The target was a DUF2155 domain-containing protein from Alphaproteobacteria, possibly a single domain of it: MKRFALIAALLAATGATAQQKAQSGPGAMLRGLDKVSGQTVDVEMRNGQTLPVFGLDVALGDCRYPADNPTGDAFAYLTIWEKGRTDQLFDGWMIATSPALNALDHARYDVWVMRCITASGD

The starting binder was a nanobody of 121 residues: EVQLVESGGGLVQPGGSLRLSCAASGFTFSFPVMGWFRQAPGQEREFVAAIFPSGNLVDYSDSAEGRFTISRDNAKNTVYLQMNSLKPEDTGVYFCARDFLLDGPSGSTVWGQGTQVTVSS

Predicted structure:
Amino acid sequence: MKRFALIAALLAATGATAQQKAQSGPGAMLRGLDKVSGQTVDVEMRNGQTLPVFGLDVALGDCRYPADNPTGDAFAYLTIWEKGRTDQLFDGWMIATSPALNALDHARYDVWVMRCITASGD
Amino acid sequence: EVQLVESGGGLVQPGGSLRLSCAASGFTFSFPVMGWFRQAPGQEREFVAAIFPSGNLVDYSDSAEGRFTISRDNAKNTVYLQMNSLKPEDTGVYFCARDFLLDGPSGSTVWGQGTQVTVSS
């Protein structure tokens, strides 16, 4: 009787780092605040749009969310100016669950990402 | 001043591995999106991998997915790219980047100087 040596090839699937894939959404929901009046506005934006938010112009470059948990967080790339000016107030990624970490620094207005619009339009 | 300094490039045979490092200074490292791009001779710089501030949210190019792993160590202000199963087509200069759009960098993107990776027998 021939004994087959079972070579146990240990496939070390080291999933020790549970990484989530970032999905690009077609847009984002933003919220603006006028700190003087206390008014807020919710703005739906699509990638590549520039829209006014109070005295600011806000451009959305991209919105990324966890593909396996689309409501878990959102990252929006925003470029923000005061109207009629060419120097940027902000150019970078904002984080929906931690809006203070990379916030707009403006005495009157604030703008942040609420969520991405998902691939299904939500 | 903001600086990104890549290291860990070199010559490796097909099927081999390399670990690239990107040492960052001059900014709060844990906040920005960090990543890697590469450029072969005569080609445009192309996206390889991105890691978001949460540390577990990543994106890879099609050619990198399954072979490369991006990670960050906020205590060391360092981004890594573990490259496995290397192929000759992976040859190029690898650049660390901060705050980029995946379909094109913005004017605020910060780049390193690059590290050469060469995959050949």

The site lay mostly on the target's strands. The nanobody's CDR2 loop paired backbone to backbone with target Q20 and A22 and reached target R64 and F75, while CDR1 and CDR3 met the surface around target Y77, D91 and W93. Numbering is sequential along each chain and follows no antibody scheme.

Every structure and effect on binding here came from a prediction, so each is a plausible guess and none a measurement. Each trial altered the best design so far, called the incumbent.

Trial 1 made the change L102R in CDR3, where the leucine had rested against target R64. Predicted affinity increased, and the variant became the incumbent. The arginine only grazed R64, while the binder's neighboring L101 gained contact with target W93. That packing may have helped, but the contacts did not explain why a positive charge was favored near another.

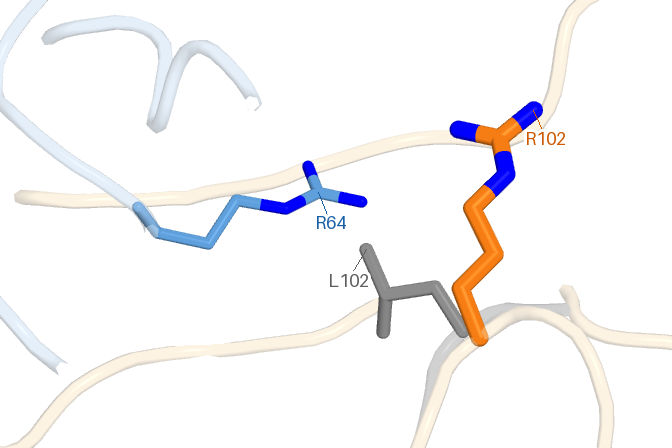
L102R beside target R64, with the old side chain in gray, the new one in orange and the target in blue. In every panel, a dashed line is a polar contact in that particular model; some don't hold up in repeat predictions, and the text doesn't count them.

Trial 2 tested D99Y, at a CDR3 aspartate that had only brushed target Y77 and W93. The change was predicted to weaken binding greatly and was dropped. The tyrosine lay against target G92, but binder L101 lost its contact with W93, suggesting that the bulky ring disturbed the loop's fit.

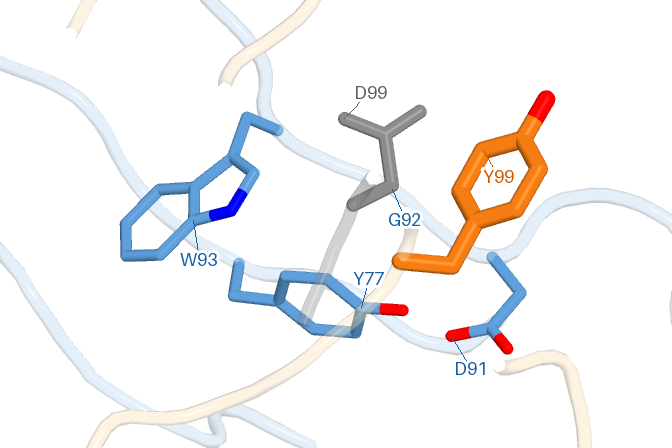
D99Y with target Y77, D91, G92 and W93.

In trial 3, V58L lengthened a CDR2 residue that touched target Q19 and shared backbone hydrogen bonds with target Q20 and A22. Predicted affinity decreased, so valine stayed. Leucine kept those contacts, but the binder's framework residues Y60 and I70 lost their hydrogen bonds to Q19. The larger side chain may have nudged that glutamine away from its partners.

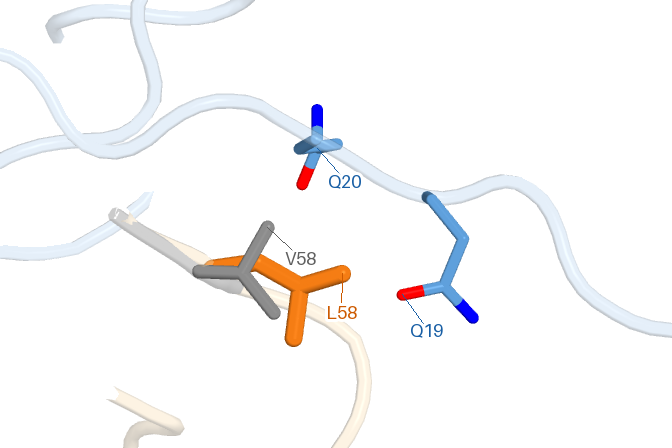
V58L with target Q19 and Q20.

Trial 4 combined V33S, S54I and G107V, one in each CDR. V33 had packed against target W93, S54 had no stable partner, and G107 had skimmed target D91. Predicted binding weakened sharply, and the incumbent stood. S33 hydrogen-bonded to W93, I54 met target I95, and V107 lightly touched target Q88 and D91, while binder F52 left target A22. Losing nonpolar cover on the tryptophan may have outweighed the new contacts, though no change was tested alone.

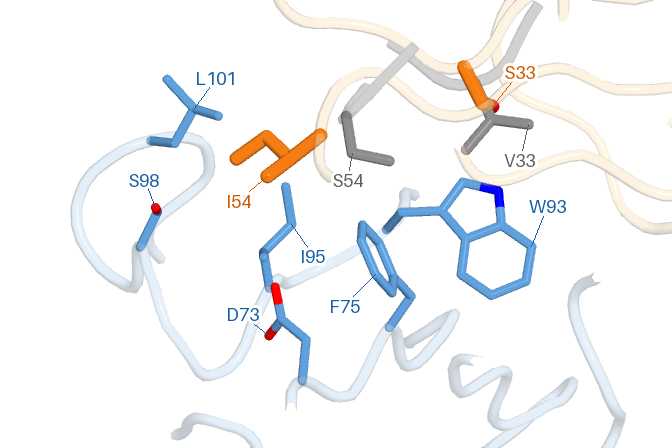
S54I and V33S among target D73, F75, W93 and I95.

Trial 5 brought together D59Q in CDR2 with S106Y and S108R in CDR3. D59 had formed a salt bridge with target R64, both serines had hydrogen-bonded to target D91, and S106 had also bonded to target Y77. Predicted affinity fell steeply, and the set was rejected. The binder could not be placed reliably, so its new contacts were unknown. Removing a charge pair and crowding two small polar positions were both plausible causes.

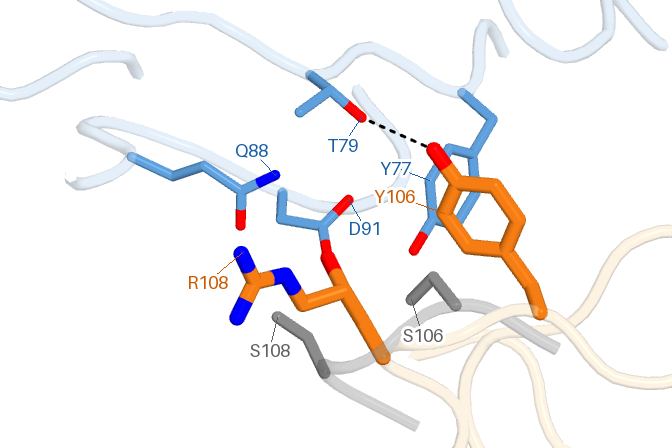
S106Y and S108R with target Y77, T79, Q88 and D91.

Trial 6 made the single change D59R, reversing the charge that had paired with target R64. This was predicted to weaken binding severely, and aspartate was retained. Again no trustworthy pose emerged. Attraction had presumably turned into repulsion, which pointed to the salt bridge as an anchor.

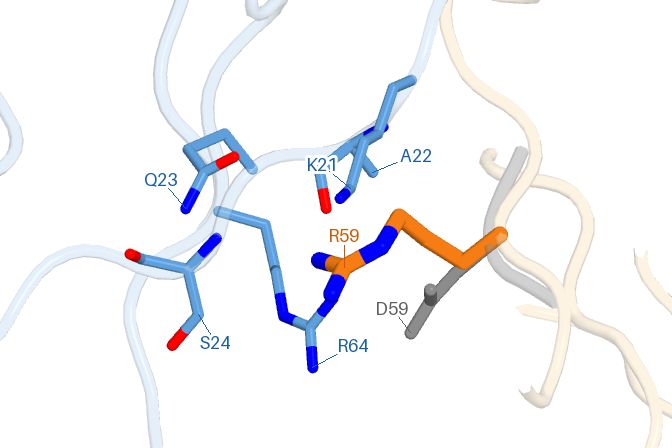
D59R laid onto the earlier design's pose, near target K21, A22, S24 and R64.

Trial 7 paired P53L in CDR2 with S106T. The proline had sat against target F75 and I95, and the serine had bonded to target Y77 and D91. The pair was predicted to strengthen binding, and both changes entered the incumbent. L53 contacted target I95 and L101, while T106 kept the bond to Y77 and leaned on that residue. In CDR1, P32 gained target W93 and I95, and S30 replaced F31 against target L101, although binder F52 lost W93. Better coverage of this hydrophobic patch was a likely reason, but the credit could not be divided.

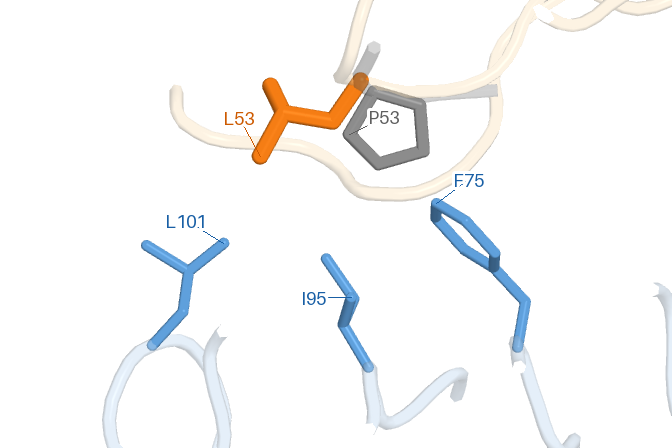
P53L with target F75, I95 and L101.

Trial 8 introduced P32Y, R102D and T106M. P32 had nestled against target F75, W93 and I95, R102 had been close to target R64, and T106 had bonded to target Y77. A large decrease in predicted affinity left the incumbent in place. Neither Y32 nor D102 found a lasting contact, so the expected attraction to R64 produced no salt bridge. M106 touched Y77 without a hydrogen bond. Losing the proline's packing or the hydroxyl could each have contributed.

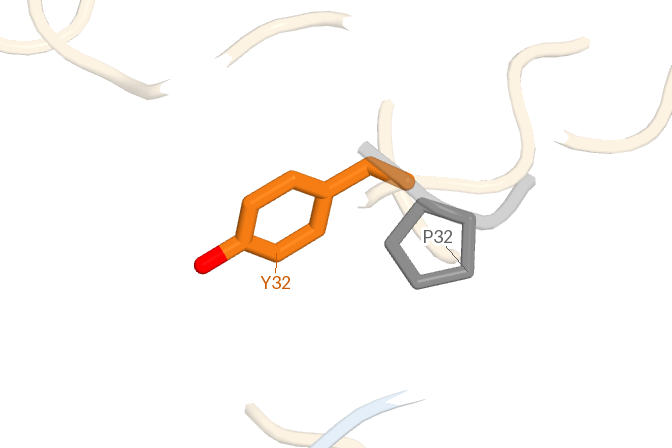
P32Y, with the old binder laid onto the new pose and no target residue near enough to draw.

In trial 9 the changes were V58Y, at the valine against target Q19, and S108Q, at a serine bonded to target D91 through both backbone and side chain. Binding was predicted to weaken, and neither was kept. Y58 spread across target Q19, Q20 and K21, but binder Y60 lost its bond to Q19, as it had with leucine at 58. Q108 still touched D91 but no longer bonded to it. The added packing apparently did not repay the lost hydrogen bonds.

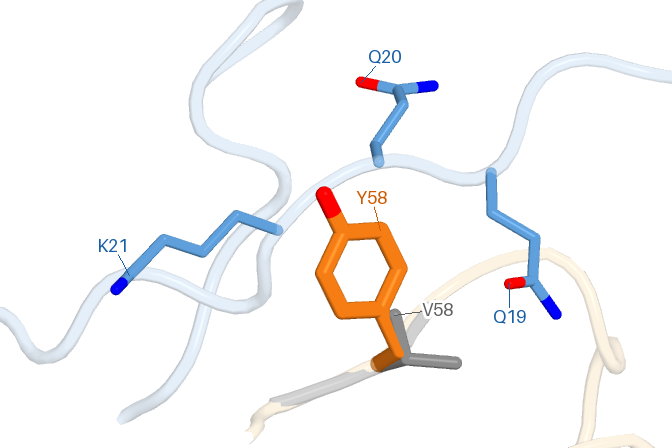
V58Y with target Q19, Q20 and K21.

Trial 10 altered CDR2 with F52L, G55K and D59E. F52 had contacted target A22, R64 and F75, G55 had grazed target Q19, and D59 had paired with R64. Predicted affinity dropped far below the incumbent's, and the changes were discarded. The binder shifted: L52 lacked the A22 contact, K55 reached target D73, F75 and T97, and binder L53 came off target I95. E59 preserved the salt bridge, so that pairing alone seemed insufficient to hold the fit.

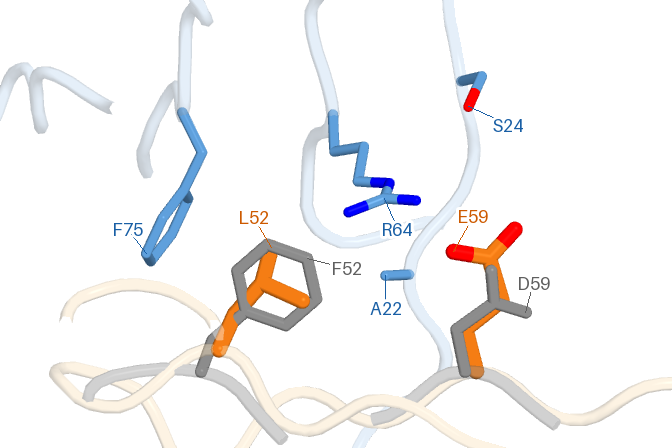
F52L and D59E with target A22, S24, R64 and F75.

Trial 11 put polar amides into CDR2 through F52Q, L57Q and V58N. The old side chains had together covered target Q19, Q20, A22, R64, P66 and F75. The variant was predicted to bind much more weakly and was set aside. No dependable pose was found, consistent with a need for nonpolar surface somewhere among these positions.

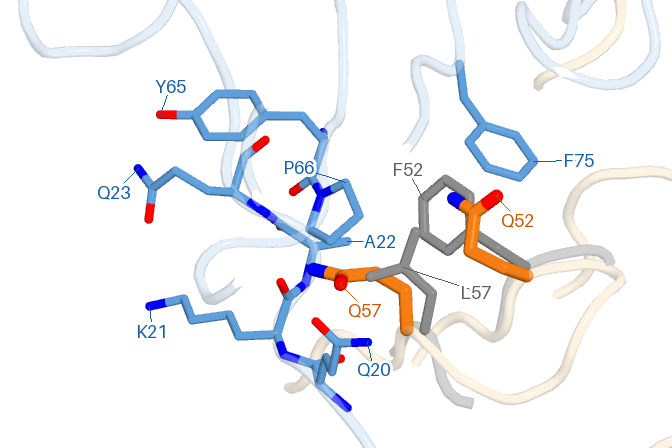
L57Q and F52Q laid onto the earlier design's pose, near target Q20, A22, P66 and F75.

Trial 12 tried P32A and V33L in CDR1, where both residues had touched target W93 and the proline had also met target F75 and I95. Predicted affinity decreased, and the incumbent remained. L33 still reached W93, but A32 had no consistent contact. As in trial 8, the proline's compact, rigid ring may have been missed, though it was never changed alone.

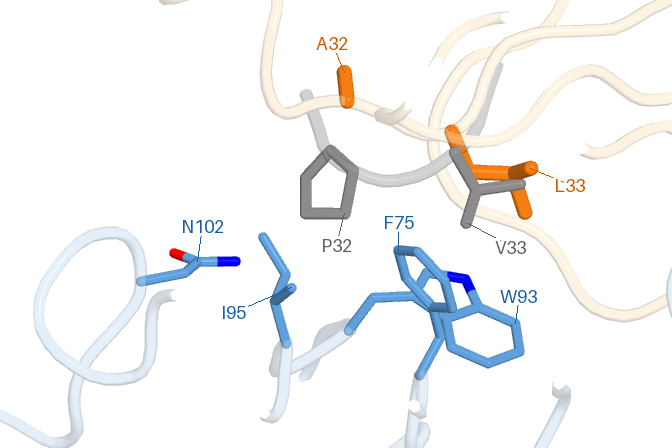
P32A and V33L with target F75, W93, I95 and N102.

Trial 13 joined S30R and F31R in CDR1 with T106S. S30 had lain against target L101, F31 had no regular partner by then, and T106 had bonded to and packed against target Y77. The combination was predicted to strengthen binding and became the incumbent. R30 and R31 only brushed target L101 and N102, respectively, and S106 kept both interactions with Y77. New hydrogen bonds linked binder S54 to target D73, and binder G107 and S108 to target D91. The benefit may therefore have come indirectly, from how the loops settled.

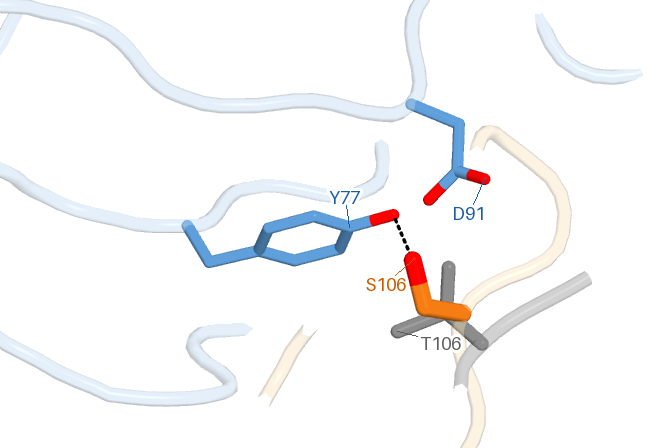
T106S with target Y77 and D91.

Trial 14 shortened a CDR3 side chain with L101V, where the leucine had spanned target G61, Y77 and W93. Predicted binding weakened, so leucine was kept. Valine reached only Y77, and binder S108 lost a hydrogen bond to target D91. The position probably needed leucine's length.

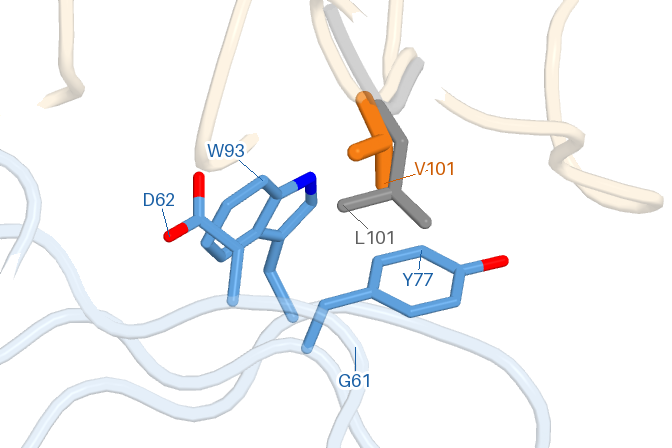
Binder L101V with target G61, D62, Y77 and W93.

Trial 15 used F52Y to add a hydroxyl to the ring lying against target A22, R64 and F75. Predicted affinity decreased greatly, and phenylalanine stayed. Tyrosine kept those contacts and added a hydrogen bond to R64, but binder S54 and G107 lost their bonds to target D73 and D91. Accommodating the hydroxyl may have strained the wider interface, although the contacts did not fully explain so large a loss.

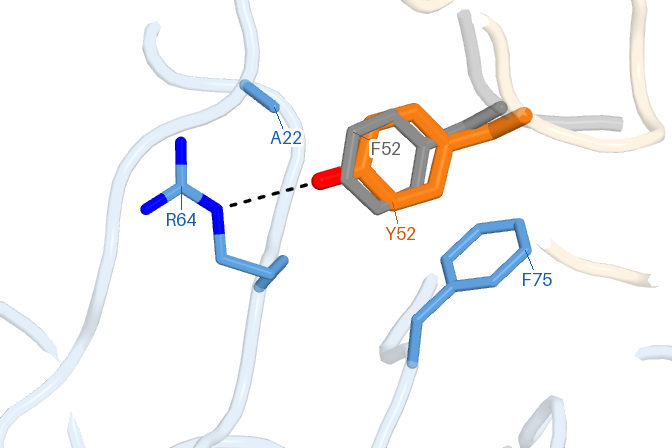
F52Y with target A22, R64 and F75.

The best design of the series was that of trial 13, with predicted binding far stronger than the start's. It carried S30R, F31R, P53L and L102R, with position 106 back at serine: EVQLVESGGGLVQPGGSLRLSCAASGFTFRRPVMGWFRQAPGQEREFVAAIFLSGNLVDYSDSAEGRFTISRDNAKNTVYLQMNSLKPEDTGVYFCARDFLRDGPSGSTVWGQGTQVTVSS

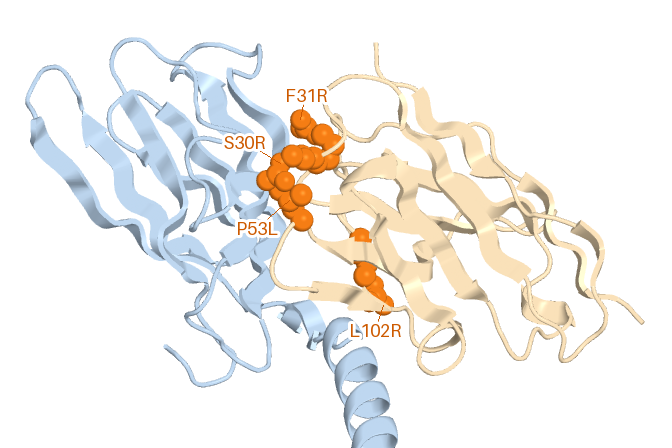
The final complex, with the target in pale blue, the binder in pale orange and the side chains that differ from the start as orange spheres.

Against this target, the predictions favored closely fitted nonpolar side chains over target F75, Y77, W93 and I95. On the binder these were proline at 32, valine at 33, phenylalanine at 52 and leucines at 53, 57 and 101, with single changes supporting only 52 and 101 directly. Valine at 58 suited the backbone pairing while leaving target Q19 bonded to the framework.

Around that core, the predictions favored aspartate at binder 59 opposite target R64, and small hydroxyl side chains at 106 and 108 for target Y77 and D91. Arginines were accommodated at binder 30, 31 and 102, where direct contact was slight. The changes to avoid were a positive charge at 59, tyrosine at 52 or 99, extra bulk at 58, a shorter side chain at 101 and, less certainly, polar replacements within the nonpolar core.